# Designing a nanobody against an HU family DNA-binding protein

The target, an HU family DNA-binding protein from Paracoccus sp.: MNTVSKSDIIRQIAQAHGQTQDNVRASVDALIDAILGHVQAGAKVNLTGLGAFSLQHRPERMGRNPSTGEPVQIAAKDVLKFKPSTQRKA

The starting nanobody, numbered sequentially rather than by an antibody scheme: QVQLVESGGGLVQAGGSLRLSCAASGISSYRYIMAWYRQDPGKQRALVARIRIDGRTNYDDSVKGRFTISRDNAKNTVHLQMNSLKPEDTAVYYCNANDIVTGEDYWGQGTQVTVSS

Predicted complex (target, then binder):
């Protein structure tokens, strides 16, 4: 399996568009921070052509203590969710 | 890596105040919901207060009006101002960072708060 990293993508964008890797990195990092900040604020972030990010509430559940294997209750939490777009817009 | 370091615990008389601080390192503030939990002897950790990046908060009913959670996103610090302390507030207090991307929790080592009559 081949893994493409954030740095690989930054280098590819920088080369394709005649920009420095530092400038592209700043824009990519700002996008990630914006997505994370808005979903924490309760918004859905829709990236047209790809899909939407939001926080999903996961209810309280039973899990296992990784050290002992014994059952343990896992608290409810909010986790990032991605929902792919089913429509394309022009 | 992710490190959380609590400070500000100690012994205080009932009716008094304490301010707990948590310094976070190795994390981006945008990725984490920050919280304080407390643990009585023989009990599971219980949520005291939670704060999101935009400043929204949730409090346990037993501390509403007495405790205030705050965060400084630029310094990656979280505080718990504890006023009108009662003996039942005696516990080990833990700073928590919940990673909204992975669902993982990170914990400090805890700081003891003891409220005497």
């Amino acid at each position: 399996m081949n893994t493409v990293s954030k740095s690989d993508i930054i280098r590819q964008i920088a080369q394709a568009h005649g920009q420095t890797q530092d400038n592209v990195r700043a824009s990519v990092d700002a996008l990630i921070d914006a997505i994370l900040g808005h979903v924490q604020a309760g918004a859905k972030v829709n990236l047209t052509g790809l899909g939407a990010f939001s926080l999903q509430h996961r209810p309280e559940r039973m899990g296992r203590n990784p050290s002992t294997g014994e059952p343990v209750q896992i608290a409810a939490k909010d986790v990032l969710k991605f929902k792919p777009s089913t429509q394309r817009k022009a | 890596q992710v490190q959380l370091v609590e400070s500000g615990g100690g012994l205080v008389q009932a009716g008094g105040s304490l301010r707990l601080s948590c310094a976070a390192s190795g994390i981006s503030s945008y990725r984490y919901i920050m919280a304080w939990y407390r643990q009585d002897p023989g009990k599971q950790r219980a949520l005291v207060a939670r704060i999101r990046i935009d400043g929204r908060t949730n409090y346990d009913d037993s501390v509403k009006g007495r405790f205030t959670i705050s965060r400084d996103n630029a310094k990656n610090t979280v505080h718990l101002q504890m006023n009108s302390l009662k003996p039942e507030d005696t516990a080990v207090y833990y700073c928590n960072a919940n990673d909204i991307v992975t669902g993982e929790d990170y914990w400090g080592q805890g700081t003891q708060v003891t409220v005497s009559s």

Every structure and binding outcome here is computed, not measured.

## R52→Y

What happens when R52→Y puts an aromatic ring in the binder's CDR2?

Prediction: The design outperforms the starting nanobody in silico, and Y52 is carried forward. Arginine forms a salt bridge with target D78, whereas tyrosine both hydrogen-bonds to that residue and packs against it. The combination appears to be worth more than the charge pair.

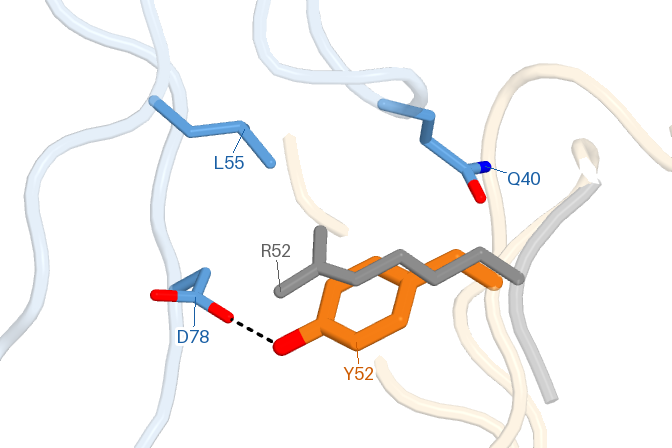
R52→Y near target Q40, L55 and D78, with the old side chain gray, the new one orange and target residues blue. These views use one predicted model apiece and draw its polar contacts as dashes; the text goes by what most predictions agree on, which may be fewer bonds.

## I100→V

How much does one carbon matter when I100→V shortens a CDR3 side chain?

Prediction: Binding is predicted to be far weaker than for the best design so far. Isoleucine rests against target L55 and makes a backbone-to-backbone hydrogen bond with L80. With valine, no reliable complex emerges, suggesting that this hydrophobic site needs a close fit.

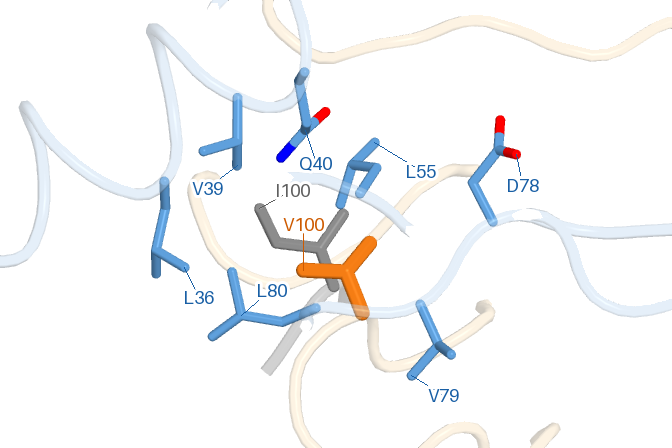
I100→V near target L36, L55 and L80.

## I100→P

What about a ring at the same binder position, I100→P?

Prediction: This design underperforms badly in silico, with no convincing placement on the target. Proline lacks a backbone NH and constrains the loop, so it may disturb both the pairing with target L80 and the packing on L55. I100 stays.

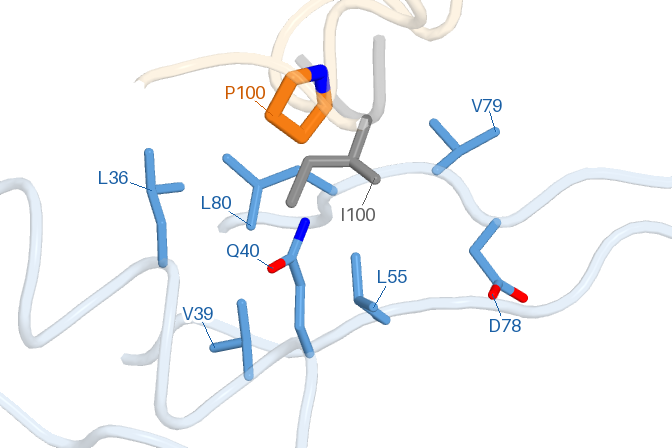
I100→P near target L55, V79 and L80.

## R56→K

Can one positive side chain stand in for another in CDR2, with R56→K?

Prediction: Predicted binding is essentially unchanged, and R56 is retained. Arginine hydrogen-bonds to the backbone of target Q40, while lysine only grazes that residue. Meanwhile, binder Y30 picks up contact with target G37. The arginine's bond seems dispensable.

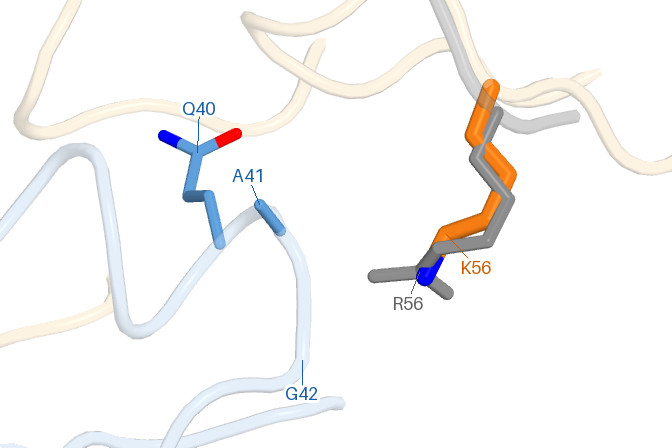
R56→K near target Q40, A41 and G42.

## Y30→I and Y32→I

What follows when Y30→I and Y32→I replace two CDR1 rings with branched side chains?

Prediction: Predicted binding is stronger, and both substitutions enter the best design so far. On the target's helix, position 30 shifts its packing from D33 and L36 to L36 and G37. Both positions keep their backbone hydrogen bonds to target Q40. Further away, binder N98 now packs on target K77 and hydrogen-bonds to the backbone of D78. Smaller side chains may let the binder settle better, but neither substitution can be credited alone.

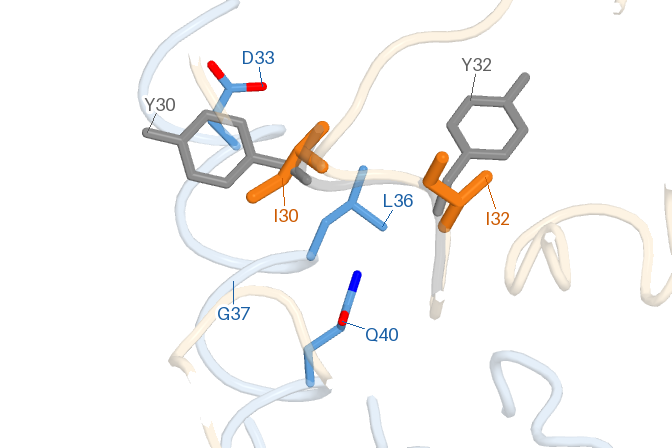
Y30→I and Y32→I near target D33, L36, G37 and Q40.

## I53→F

How does CDR2 respond to a larger hydrophobic residue, I53→F?

Prediction: In silico, it outperforms the best design so far, so F53 is kept. Like isoleucine, phenylalanine packs on target Q40 and hydrogen-bonds to it through the backbone. The new contacts lie elsewhere: binder I30 meets target D33, I100 meets Q40, and R50 forms a salt bridge with D78. The ring may help indirectly, by adjusting how the loops sit.

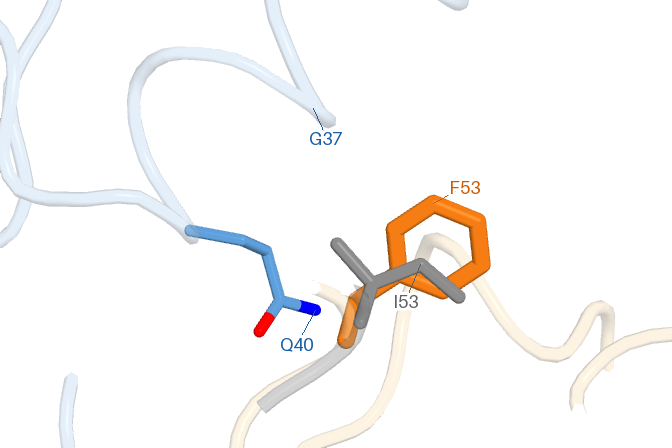
I53→F near target G37 and Q40.

## D54→N

Does it matter if D54→N removes a negative charge from CDR2?

Prediction: The design performs about equally in silico, and D54 stays. Either side chain lies against target A41, whose methyl group offers no charge partner, which may explain the indifference. Binder Y52 adds contact with target Q40, to no evident benefit.

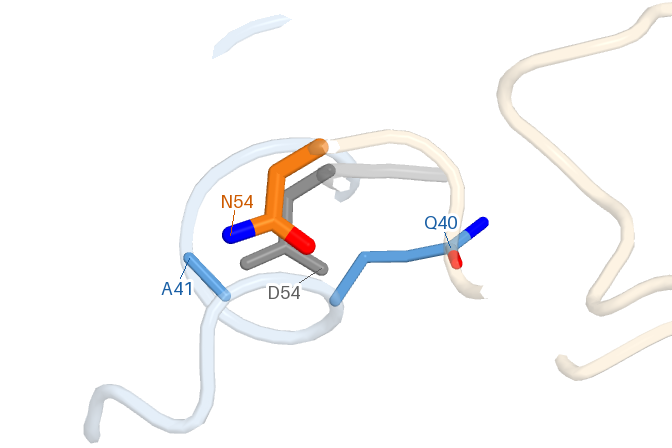
D54→N near target Q40 and A41.

## S29→G

What does removing a CDR1 side chain through S29→G do?

Prediction: Predicted binding holds level, and S29 remains. Serine and glycine each only brush target Q40, so there is apparently little to gain or lose here.

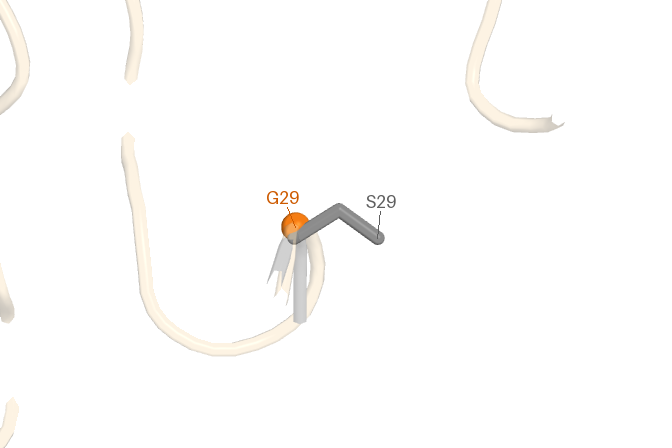
S29→G, with no target residue close enough to be drawn.

## N98→Y

How does CDR3 take the extra bulk of N98→Y?

Prediction: Predicted binding is weaker, so N98 stays. Tyrosine preserves the packing on target K77 and the hydrogen bond to D78's backbone, and adds packing on D78. However, binder Q44 loses contact with target Q73, R50 loses its salt bridge to D78, and I100 loses its backbone bond to L80. The ring seems to gain local contact by displacing other parts of the interface.

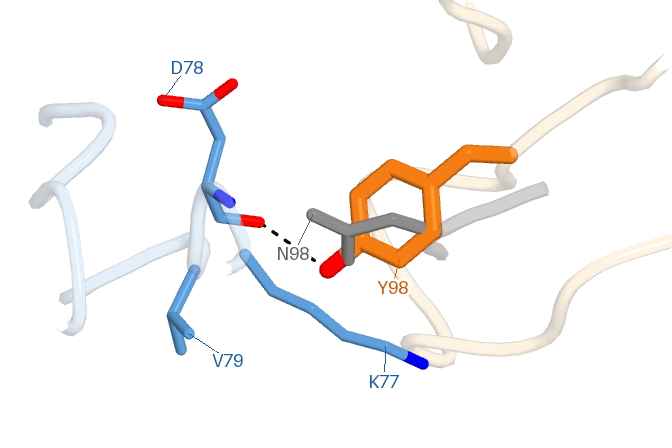
N98→Y near target K77, D78 and V79.

## I33→L

What if I33→L moves the branch point of a CDR1 side chain?

Prediction: The design underperforms in silico, and I33 is retained. Both isomers pack on target D78, but with leucine the salt bridge from binder R50 to D78 disappears. Side-chain shape here may govern how well neighbors reach that aspartate.

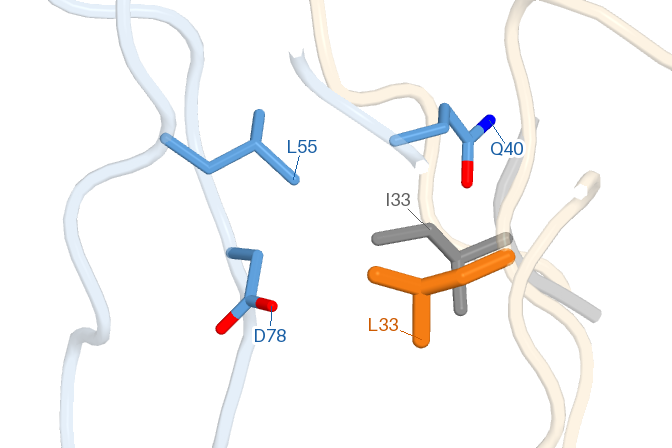
I33→L near target Q40, L55 and D78.

## F53→H

How does a smaller, more polar ring fare in CDR2, with F53→H?

Prediction: Little changes in predicted binding, and F53 stays. Histidine keeps both the packing and the backbone hydrogen bond with target Q40, although binder I30 loses touch with target D33. A flat ring may matter more here than hydrophobicity.

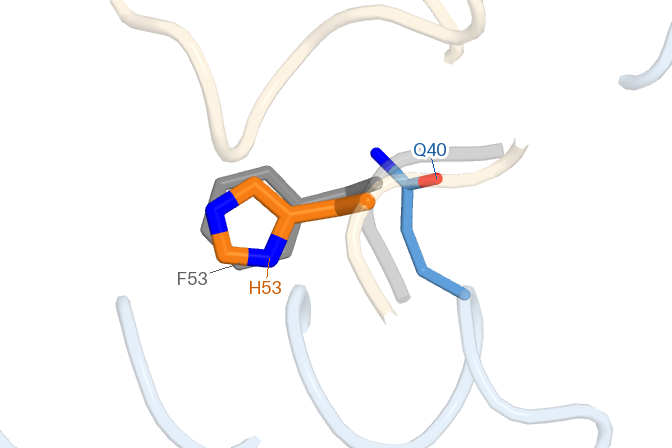
F53→H beside target Q40.

## I100→R

What happens when I100→R brings a long, charged side chain into CDR3?

Prediction: Modelled binding is much weaker. In the best design so far, I100 packs on target Q40 and L55 and pairs with the backbone of L80, but arginine yields no trustworthy binding geometry. Burying a charge is probably costly, and together with valine and proline this points to a site closely matched to isoleucine.

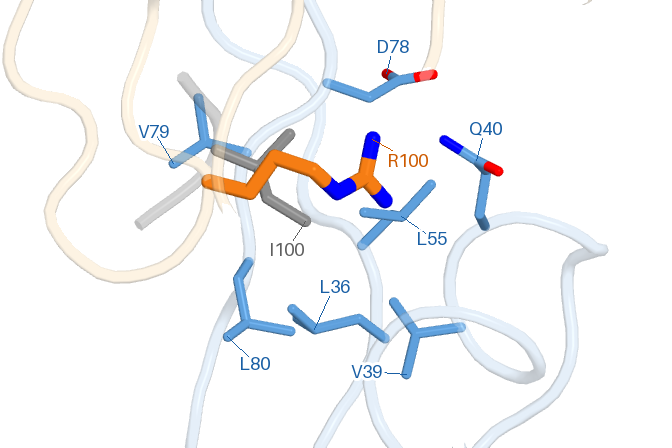
I100→R near target L36, Q40, L55 and L80.

## Y52→S and D54→N

Where does the CDR2 pair Y52→S and D54→N lead?

Prediction: It underperforms the best design so far by a wide margin in silico, and neither substitution is kept. Serine gives up tyrosine's hydrogen bond and packing with target D78 and merely skims Q40, while N54 still rests on A41. Since D54→N alone makes little difference, the missing tyrosine is the likely cause.

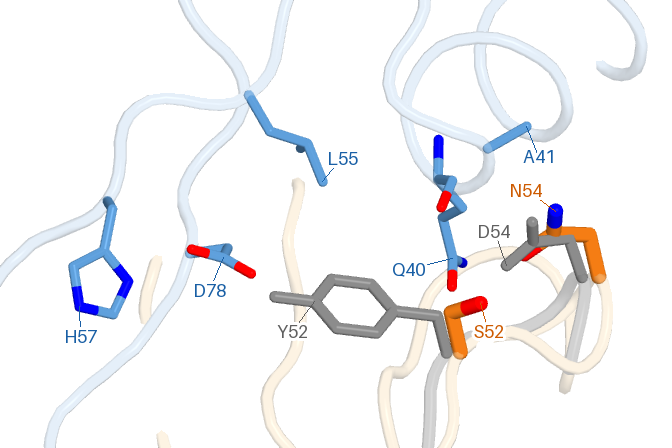
Y52→S and D54→N near target Q40, A41 and D78.

## Y52→S and D99→N

And if Y52→S is instead combined with D99→N in CDR3?

Prediction: Again, predicted binding is far weaker, and both are set aside. S52 makes no contact with target D78, and position 99 goes from a glancing touch on D78 to no consistent contact. Binder I32 also loses its backbone bond to target Q40. Serine is the shared suspect, though the effect of D99→N is not isolated.

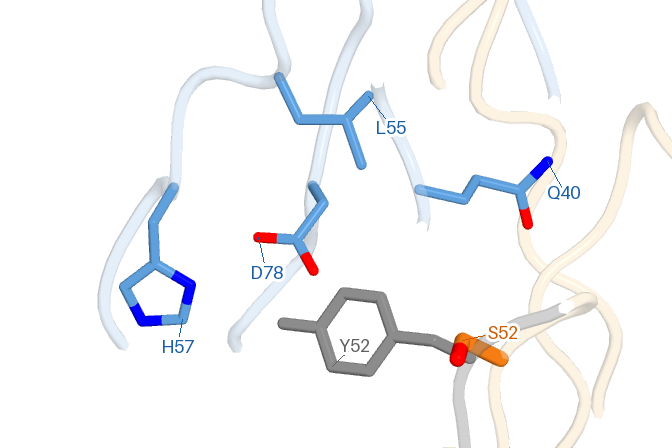
Y52→S near target Q40, L55, H57 and D78.

## I32→F and Y52→D

What comes of pairing I32→F in CDR1 with Y52→D in CDR2?

Prediction: The pair underperforms severely in silico and is dropped. Previously, I32 hydrogen-bonds to target Q40 and Y52 holds D78, but now no dependable complex forms. Aspartate could be repelled by D78, and phenylalanine could crowd CDR1; their effects cannot be separated.

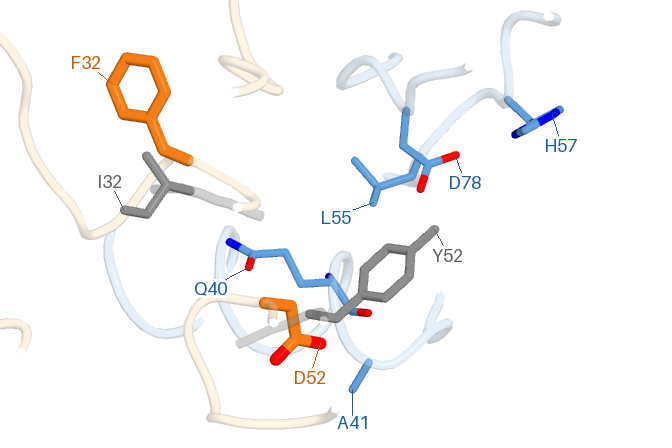
I32→F and Y52→D near target Q40, A41 and D78.

## I30→L

Does exchanging isomers with I30→L matter in this part of CDR1?

Prediction: Predicted binding is comparable, and I30 stays. Leucine loses contact with target G37 but still packs on D33 and L36 and keeps the backbone bond to Q40. This helical surface seems to accept either shape.

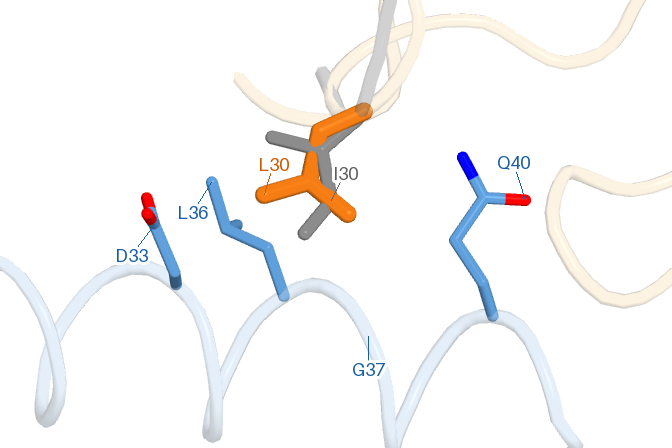
I30→L near target D33, L36, G37 and Q40.

## Y52→E

How does a longer acidic side chain behave in CDR2, with Y52→E?

Prediction: Predicted binding is very much weaker, so Y52 remains. Where tyrosine hydrogen-bonds to and packs on target D78, glutamate places a second negative charge close by. Binder I32 and F53 both lose their backbone bonds to target Q40, and F53 loses its packing there too. Repulsion at D78 plausibly unsettles the neighboring contacts.

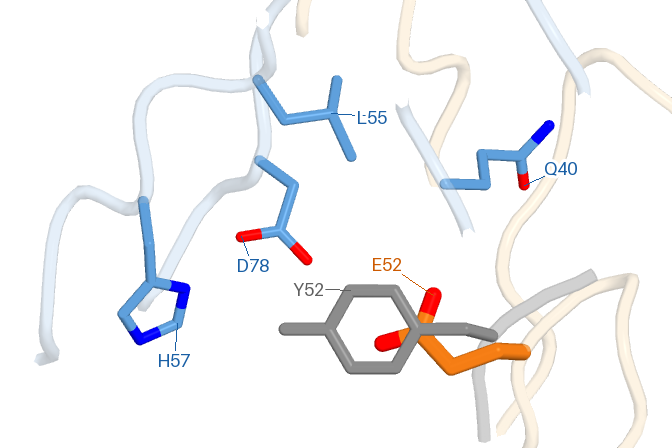
Y52→E near target Q40, L55, H57 and D78.

## What this target wants from a binder

The best design overall carries Y30→I, Y32→I, R52→Y and I53→F. Its predicted binding is far stronger than the starting nanobody's, although confidence in the modelled interface is only moderate.

Its sequence: QVQLVESGGGLVQAGGSLRLSCAASGISSIRIIMAWYRQDPGKQRALVARIYFDGRTNYDDSVKGRFTISRDNAKNTVHLQMNSLKPEDTAVYYCNANDIVTGEDYWGQGTQVTVSS

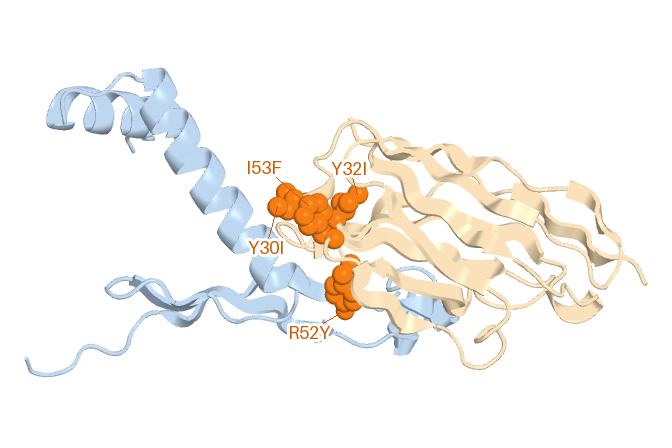
The whole final complex, with the target pale blue, the binder pale orange and the side chains that differ from the start as orange spheres.

The predictions favor a binder that grips both the target's helix around Q40 and its strand from K77 to L80. On the helix, binder positions 30, 32 and 53 hydrogen-bond to Q40 through their backbones. The favored side chains are isoleucine or leucine at 30, isoleucine at 32 (judged only in paired substitutions), and phenylalanine or histidine at 53.

On the strand, the predictions favor surrounding target D78 with binder Y52, I33, R50 and a compact N98. Binder I100 packs on target L55 and pairs with L80, while G103 and D105, never varied, engage K77. Binder positions 29, 54 and 56 tolerate the conservative substitutions tried.

The predictions argue against small or acidic residues at binder position 52, valine, proline or arginine at 100, tyrosine's bulk at 98, and leucine at 33.